How can a nanobody grip a helical surface where greasy and charged side chains lie side by side? This site on the flagellar protein FlgN, from a Rhodospirillaceae bacterium, mixes nonpolar I8, V12, M19 and L79 with acidic D13, E20 and D75 and basic K82. A binder has to cover the hydrocarbon without burying charges unpartnered.

The target sequence: MTEPRLVIENFVDTMTQLMELLTAETNILNNNNYNELEPIQTRKLHLSKAYEDAQRKLQEQQNSLDCLNEDERQDLRDLYKKFRGVLSENMIVLRGSHDATERVIELVIDAVKKERGSQTQSIPAFKARPQGYKAYASA

The starting nanobody: DVQLQESGGGLVQAGGSLRLSCAASGSGIEPDYAGWWRQAPGKEREFVARIHSKNFTFLADSVKGRFTISIDSAENTLALQMNRLKPEDTAVYYCFAFVRQQYWGQGTQVTVSS

Predicted starting complex, target first:
Amino acid sequence: MTEPRLVIENFVDTMTQLMELLTAETNILNNNNYNELEPIQTRKLHLSKAYEDAQRKLQEQQNSLDCLNEDERQDLRDLYKKFRGVLSENMIVLRGSHDATERVIELVIDAVKKERGSQTQSIPAFKARPQGYKAYASA
Amino acid sequence: DVQLQESGGGLVQAGGSLRLSCAASGSGIEPDYAGWWRQAPGKEREFVARIHSKNFTFLADSVKGRFTISIDSAENTLALQMNRLKPEDTAVYYCFAFVRQQYWGQGTQVTVSS
Repeated sequence: MTEPRLVIENFVDTMTQLMELLTAETNILNNNNYNELEPIQTRKLHLSKAYEDAQRKLQEQQNSLDCLNEDERQDLRDLYKKFRGVLSENMIVLRGSHDATERVIELVIDAVKKERGSQTQSIPAFKARPQGYKAYASA
Repeated sequence: DVQLQESGGGLVQAGGSLRLSCAASGSGIEPDYAGWWRQAPGKEREFVARIHSKNFTFLADSVKGRFTISIDSAENTLALQMNRLKPEDTAVYYCFAFVRQQYWGQGTQVTVSS
């Protein structure tokens, strides 16, 4: 049995590190600095895995929470709530960035079709943005 | 905008103690978490300590048992108590805080002589 306090501390540590990285990613996306996304993807993958492992460990040893007093439990709940907010905002910004890119591609395709006088839609242009950055889905 | 200012650095002999402080000015928004990083000459910046919600602290393995991180919420300052200092603790120490984005101080020099 892993030390109860250590289980919780590892959960908080991985959550905090992931929260910091997700906030940085959200700021990158909001400022349209997309060239800064690639350097963080490997770290994001590793932190997401570490967080998932820590969360699973806490679920397996839920009585680890018994080592916390009421004040500590409240702090943990507030931390987790903050993390879920950061994650939710990050997911919204990621989705919005992807959707905006696809709409621009569609407008360009439509404009090209009007020049040729054809009403047949061209092949969707999936070359403009690889789906790889969506594949790194965080916790 | 938040501005962070470190203080309390200096020269100390091995085995000695120093207390670093980090004061925040600007927005007045209480940070979600805060901490310290350090950078020794010729090395990459390294994590030292982080504090979240007063009750949860995280320390690098190299400083566990020697350093303590705390928050004085009345003064809105972050403190790093450094005991049993070693020459390898010599570095510029930077405070950081997260308040909707990450903020860094300018750094304070800590030199530990043998």

Every structure and outcome here comes from computer prediction and assessment of the interface, not from measurement. Numbering runs sequentially along each chain, with no antibody scheme. Swaps are always in the binder, and each candidate is made from and compared with the reference, the best design so far.

What does D32->W in CDR1 do?

Result: The ranking barely moves, and the reference stays. D32 forms a salt bridge with target K82, whereas tryptophan lies against target M19, K82 and V86. Broader nonpolar contact may roughly repay the lost charge pair.

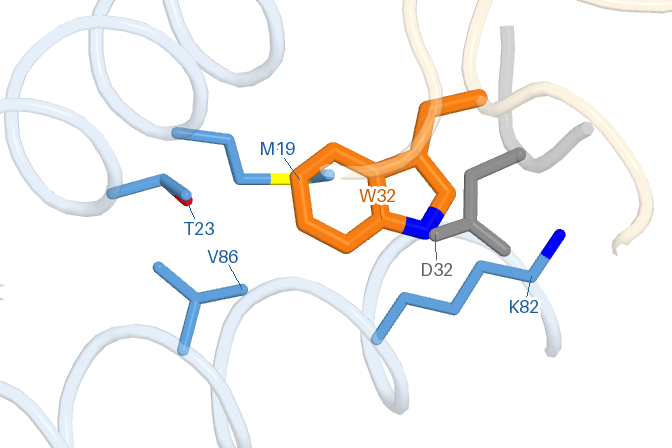
D32->W beside target M19, K82 and V86, with the old side chain gray, the new one orange and target residues blue. The close-ups each come from a single predicted structure, whose polar contacts are dashed; the text goes by what most predictions agree on, which may be fewer bonds.

How do D32->H, H52->V and Q101->R, one in each CDR, fare together?

Result: This candidate ranks better and becomes the reference. H52 only grazes target T16, but valine nestles against target V12, T16 and L79, a patch suited to a small hydrophobic group. H32 gives up the salt bridge, and R101 just brushes target N27. Valine is a plausible contributor, though no swap is tested alone.

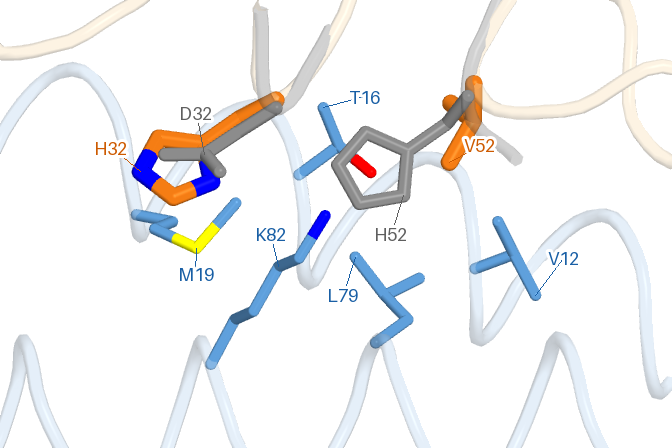
H52->V and D32->H with target V12, T16, M19, L79 and K82.

What follows from A34->M in CDR1?

Result: It ranks better and is carried forward. Neither side chain has a steady target contact, although binder F98 now reaches target M19. Methionine may act indirectly, by adjusting the packing beneath the loops.

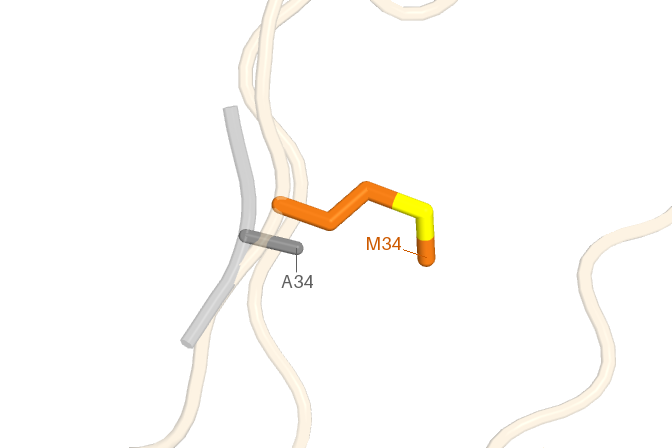
A34->M, with no target residue near enough to draw.

What happens with F98->L in CDR3?

Result: The design ranks better again, giving a new reference. Leucine keeps the ring's contacts with target M19 and T23 and adds packing and a backbone hydrogen bond to target K82. Binder V99 also bonds to that lysine through its backbone. A smaller, still nonpolar side chain may let the loop settle closer.

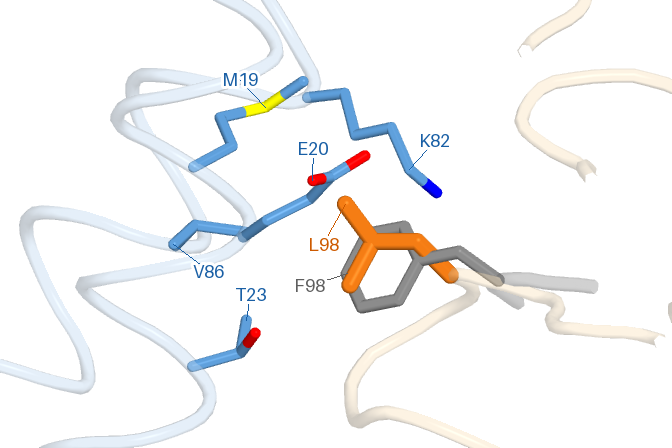
F98->L among target M19, E20, T23, K82 and V86.

How does Y33->F in CDR1 with T57->K in CDR2 compare?

Result: The pair ranks level with the reference and is set aside. Y33 hydrogen-bonds to the backbone of target L79 and rests on L79 and K82. Without the hydroxyl, the ring lies against target T16, M19 and E20 instead, apparently an even trade. Position 57 has no steady contact either way.

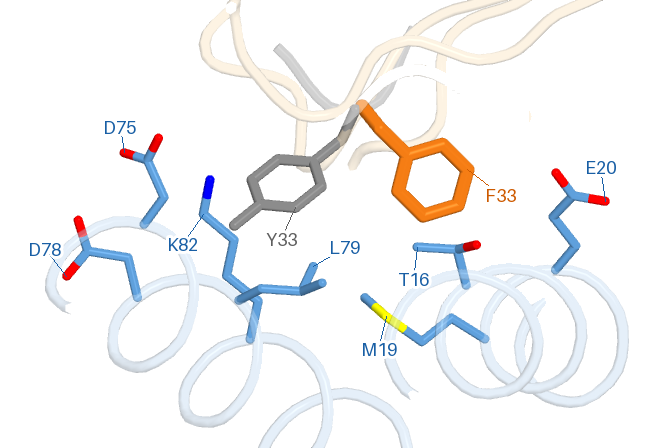
Y33->F with target T16, M19, E20, L79 and K82.

What is the effect of R50->H in CDR2?

Result: It ranks far worse and is dropped. Arginine forms salt bridges with target D13 and E20, while histidine offers only a hydrogen bond to target T16. Shorter and mostly uncharged, it probably cannot satisfy these acids. Binder V52 and L98 also lose some packing.

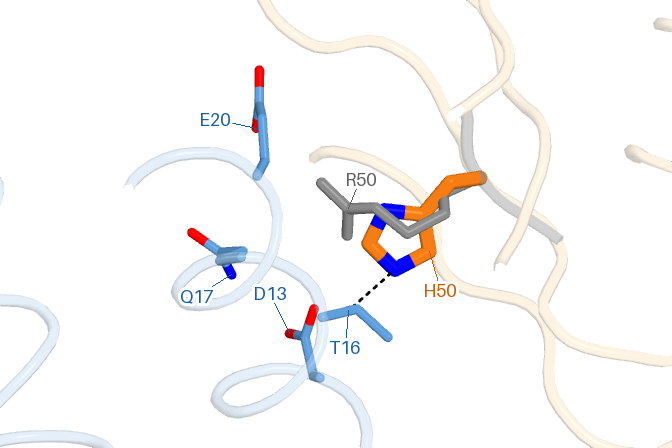
R50->H near target D13, T16, Q17 and E20.

Where does F58->R in CDR2 leave the design?

Result: The ranking is about the same, so F58 remains. Its ring covers target E9, V12 and D13, whereas arginine makes a salt bridge with D13. Nearby, binder V52 loses packing and Y33 gains some. The gains and losses seem to cancel.

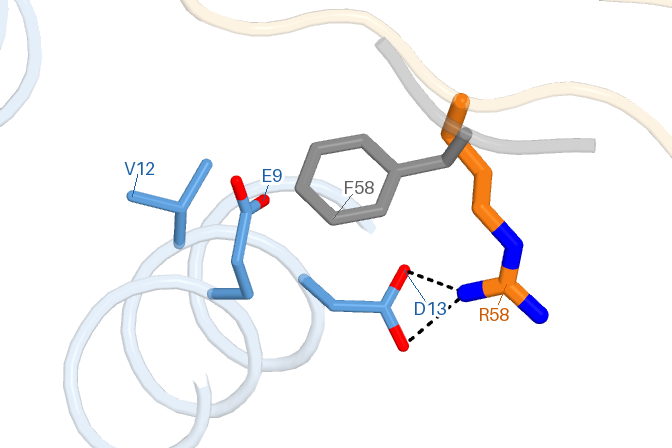
F58->R alongside target E9, V12 and D13.

What comes of F56->L in CDR2 with L98->R and V99->Q in CDR3?

Result: This candidate ranks far worse, and the reference stands. The nanobody adopts a different pose. F56 spans target I8, E9, V12, E72, D75 and L76, of which leucine retains only V12 and L76. R98 leaves the target's M19 patch for Q17, and both CDR3 positions lose their bonds to target K82. Lost nonpolar coverage is a likely cause, but the blame cannot be divided.

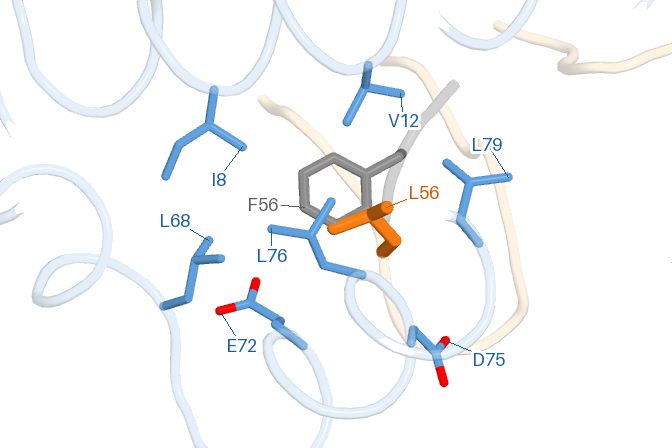
F56->L amid target I8, V12, E72, D75 and L76.

How does Y33->N in CDR1 fare?

Result: It ranks worse and is discarded. Tyrosine's contacts with target L79 and K82 vanish, and asparagine merely skims target E20. Since phenylalanine is tolerated here, the ring probably matters more than the hydroxyl.

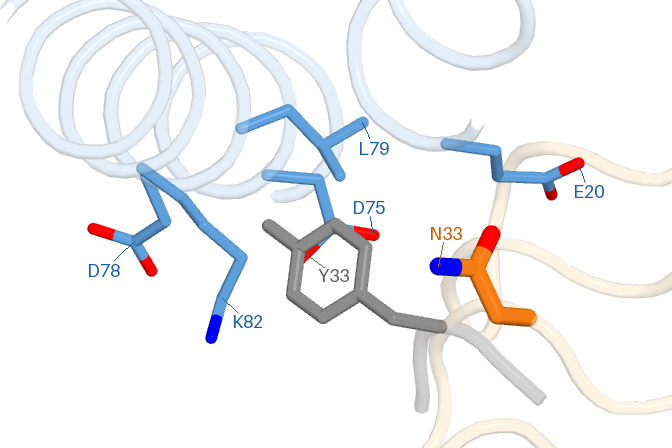
Y33->N with target E20, L79 and K82.

What do R100->S and Q102->K in CDR3 bring?

Result: Together they rank better, and both enter the reference. Q102 hydrogen-bonds to target T23 and the backbone of E20. Lysine instead lies along E20 and forms a salt bridge with it, while binder R50 lets go of that acid. Position 100 touches the target only lightly before and after. The new charge pair may help, but it is not isolated.

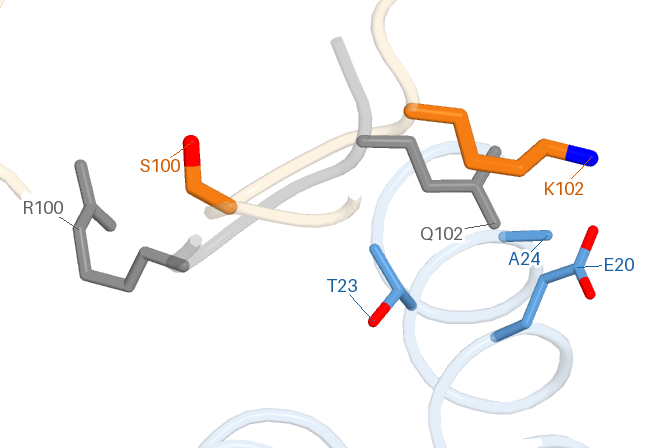
Q102->K and R100->S near target E20, T23 and A24.

What does P31->I in CDR1 change?

Result: The candidate ranks worse, so proline stays. Both residues make a backbone hydrogen bond to target K82, and the contacts do not explain the drop. Proline's rigidity may help shape the loop.

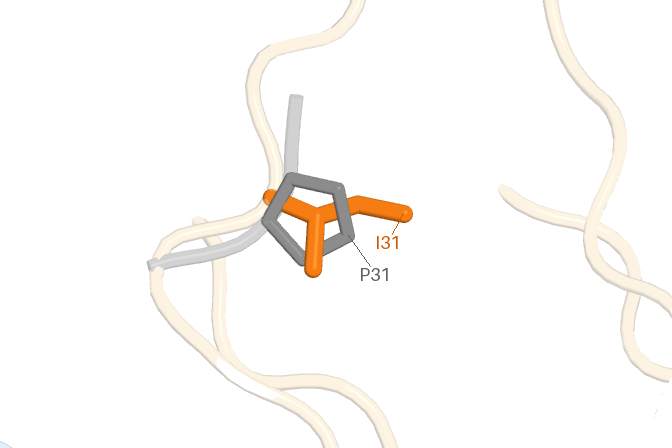
P31->I, with no target residue within drawing range.

How do I29->S and Y33->F in CDR1 fare with V99->A in CDR3?

Result: The trio ranks better and becomes the reference. The pose shifts, and F33 sits against target T16 and M19, where Y33 rested on T16 and hydrogen-bonded to its backbone. Position 29 has no steady contact, and position 99 still only grazes target T23. Y33->F was also part of an earlier tie, so any benefit may depend on the surrounding swaps.

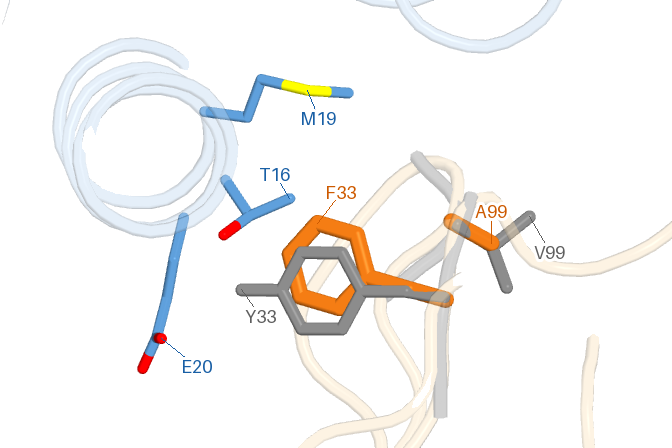
Y33->F and V99->A with target T16, M19 and E20.

What about P31->D and H32->Q in CDR1 with L98->I in CDR3?

Result: These rank worse and are not kept. In a shifted pose, D31 gains a backbone hydrogen bond to target K82, but Q32 loses histidine's packing against target M19 and K82. I98 keeps target E20 while losing M19 and T23. Uncovering the methionine may be costly, as may removing the proline.

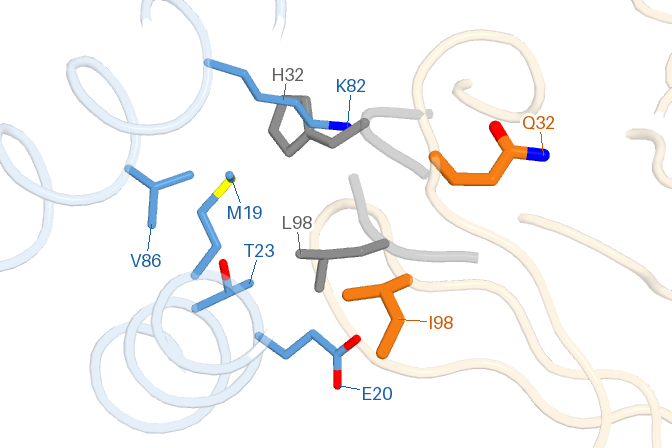
L98->I and H32->Q around target M19, E20, T23 and K82.

How does the combination of F33->T, N55->K and R101->N, across all three CDRs, compare?

Result: It ranks far worse, leaving the reference unchanged. The pose shifts and T33 loses the ring's contact with target M19. K55 still touches target E72 but lacks asparagine's hydrogen bonds to target R5 and D75, and binder S53 also releases D75. N101 gains a hydrogen bond to target N27, which apparently cannot offset these losses.

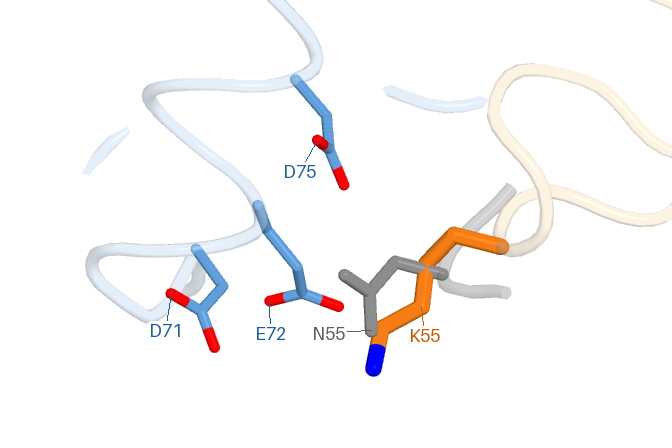
N55->K beside target D71, E72 and D75.

What results from H32->L, N55->D and R101->G, again one per CDR?

Result: The candidate ranks far worse and is dropped. No reliable pose is predicted, so its contacts are unknown. Aspartate would place a negative charge beside target E72 and D75, which may repel it, but the other swaps could also be responsible.

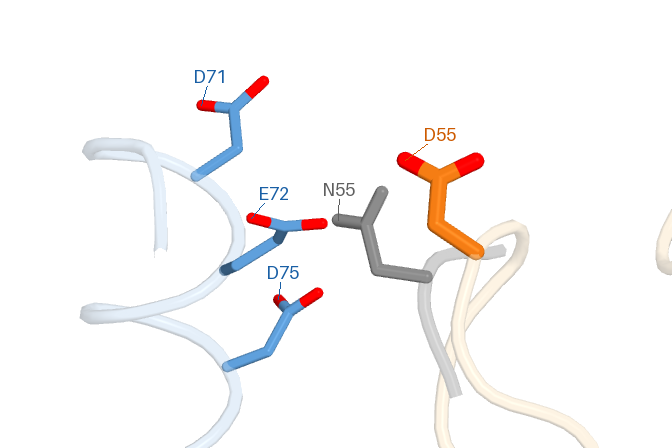
N55->D, laid onto the earlier design's pose, with target D71, E72 and D75.

The best design overall carries I29->S, D32->H, Y33->F, A34->M, H52->V, F98->L, V99->A, R100->S, Q101->R and Q102->K. It ranks far better than the start, and its interface is predicted with confidence.

Its sequence: DVQLQESGGGLVQAGGSLRLSCAASGSGSEPHFMGWWRQAPGKEREFVARIVSKNFTFLADSVKGRFTISIDSAENTLALQMNRLKPEDTAVYYCFALASRKYWGQGTQVTVSS

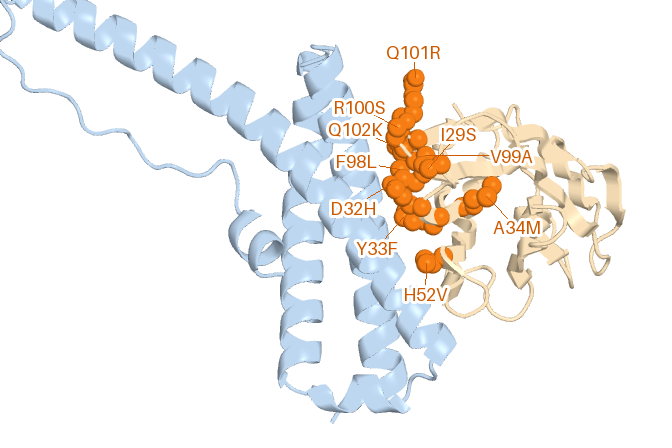
The whole final complex, with the target pale blue, the binder pale orange and side chains that differ from the start as orange spheres.

For this target, the predictions favor long, positive side chains facing the acids: binder R50 at target D13, most clearly, and K102 at target E20. They favor nonpolar cover between the charges, with an aromatic ring at binder 33 and leucine at 98 over target M19, valine at 52 against target L79, and F56 over target I8 and V12. Binder S53 and N55 supply small, neutral hydrogen-bonding groups for target D75, and H32 rests against target M19 and K82. Binder M34 and P31 seem to give indirect support, while position 58 accepts phenylalanine or arginine.

The predictions argue against histidine at binder 50, a small polar residue at 33 and replacing proline at 31. Charge at 55 or 98 and a smaller side chain at 56 also look unfavorable, though these appear only alongside other swaps.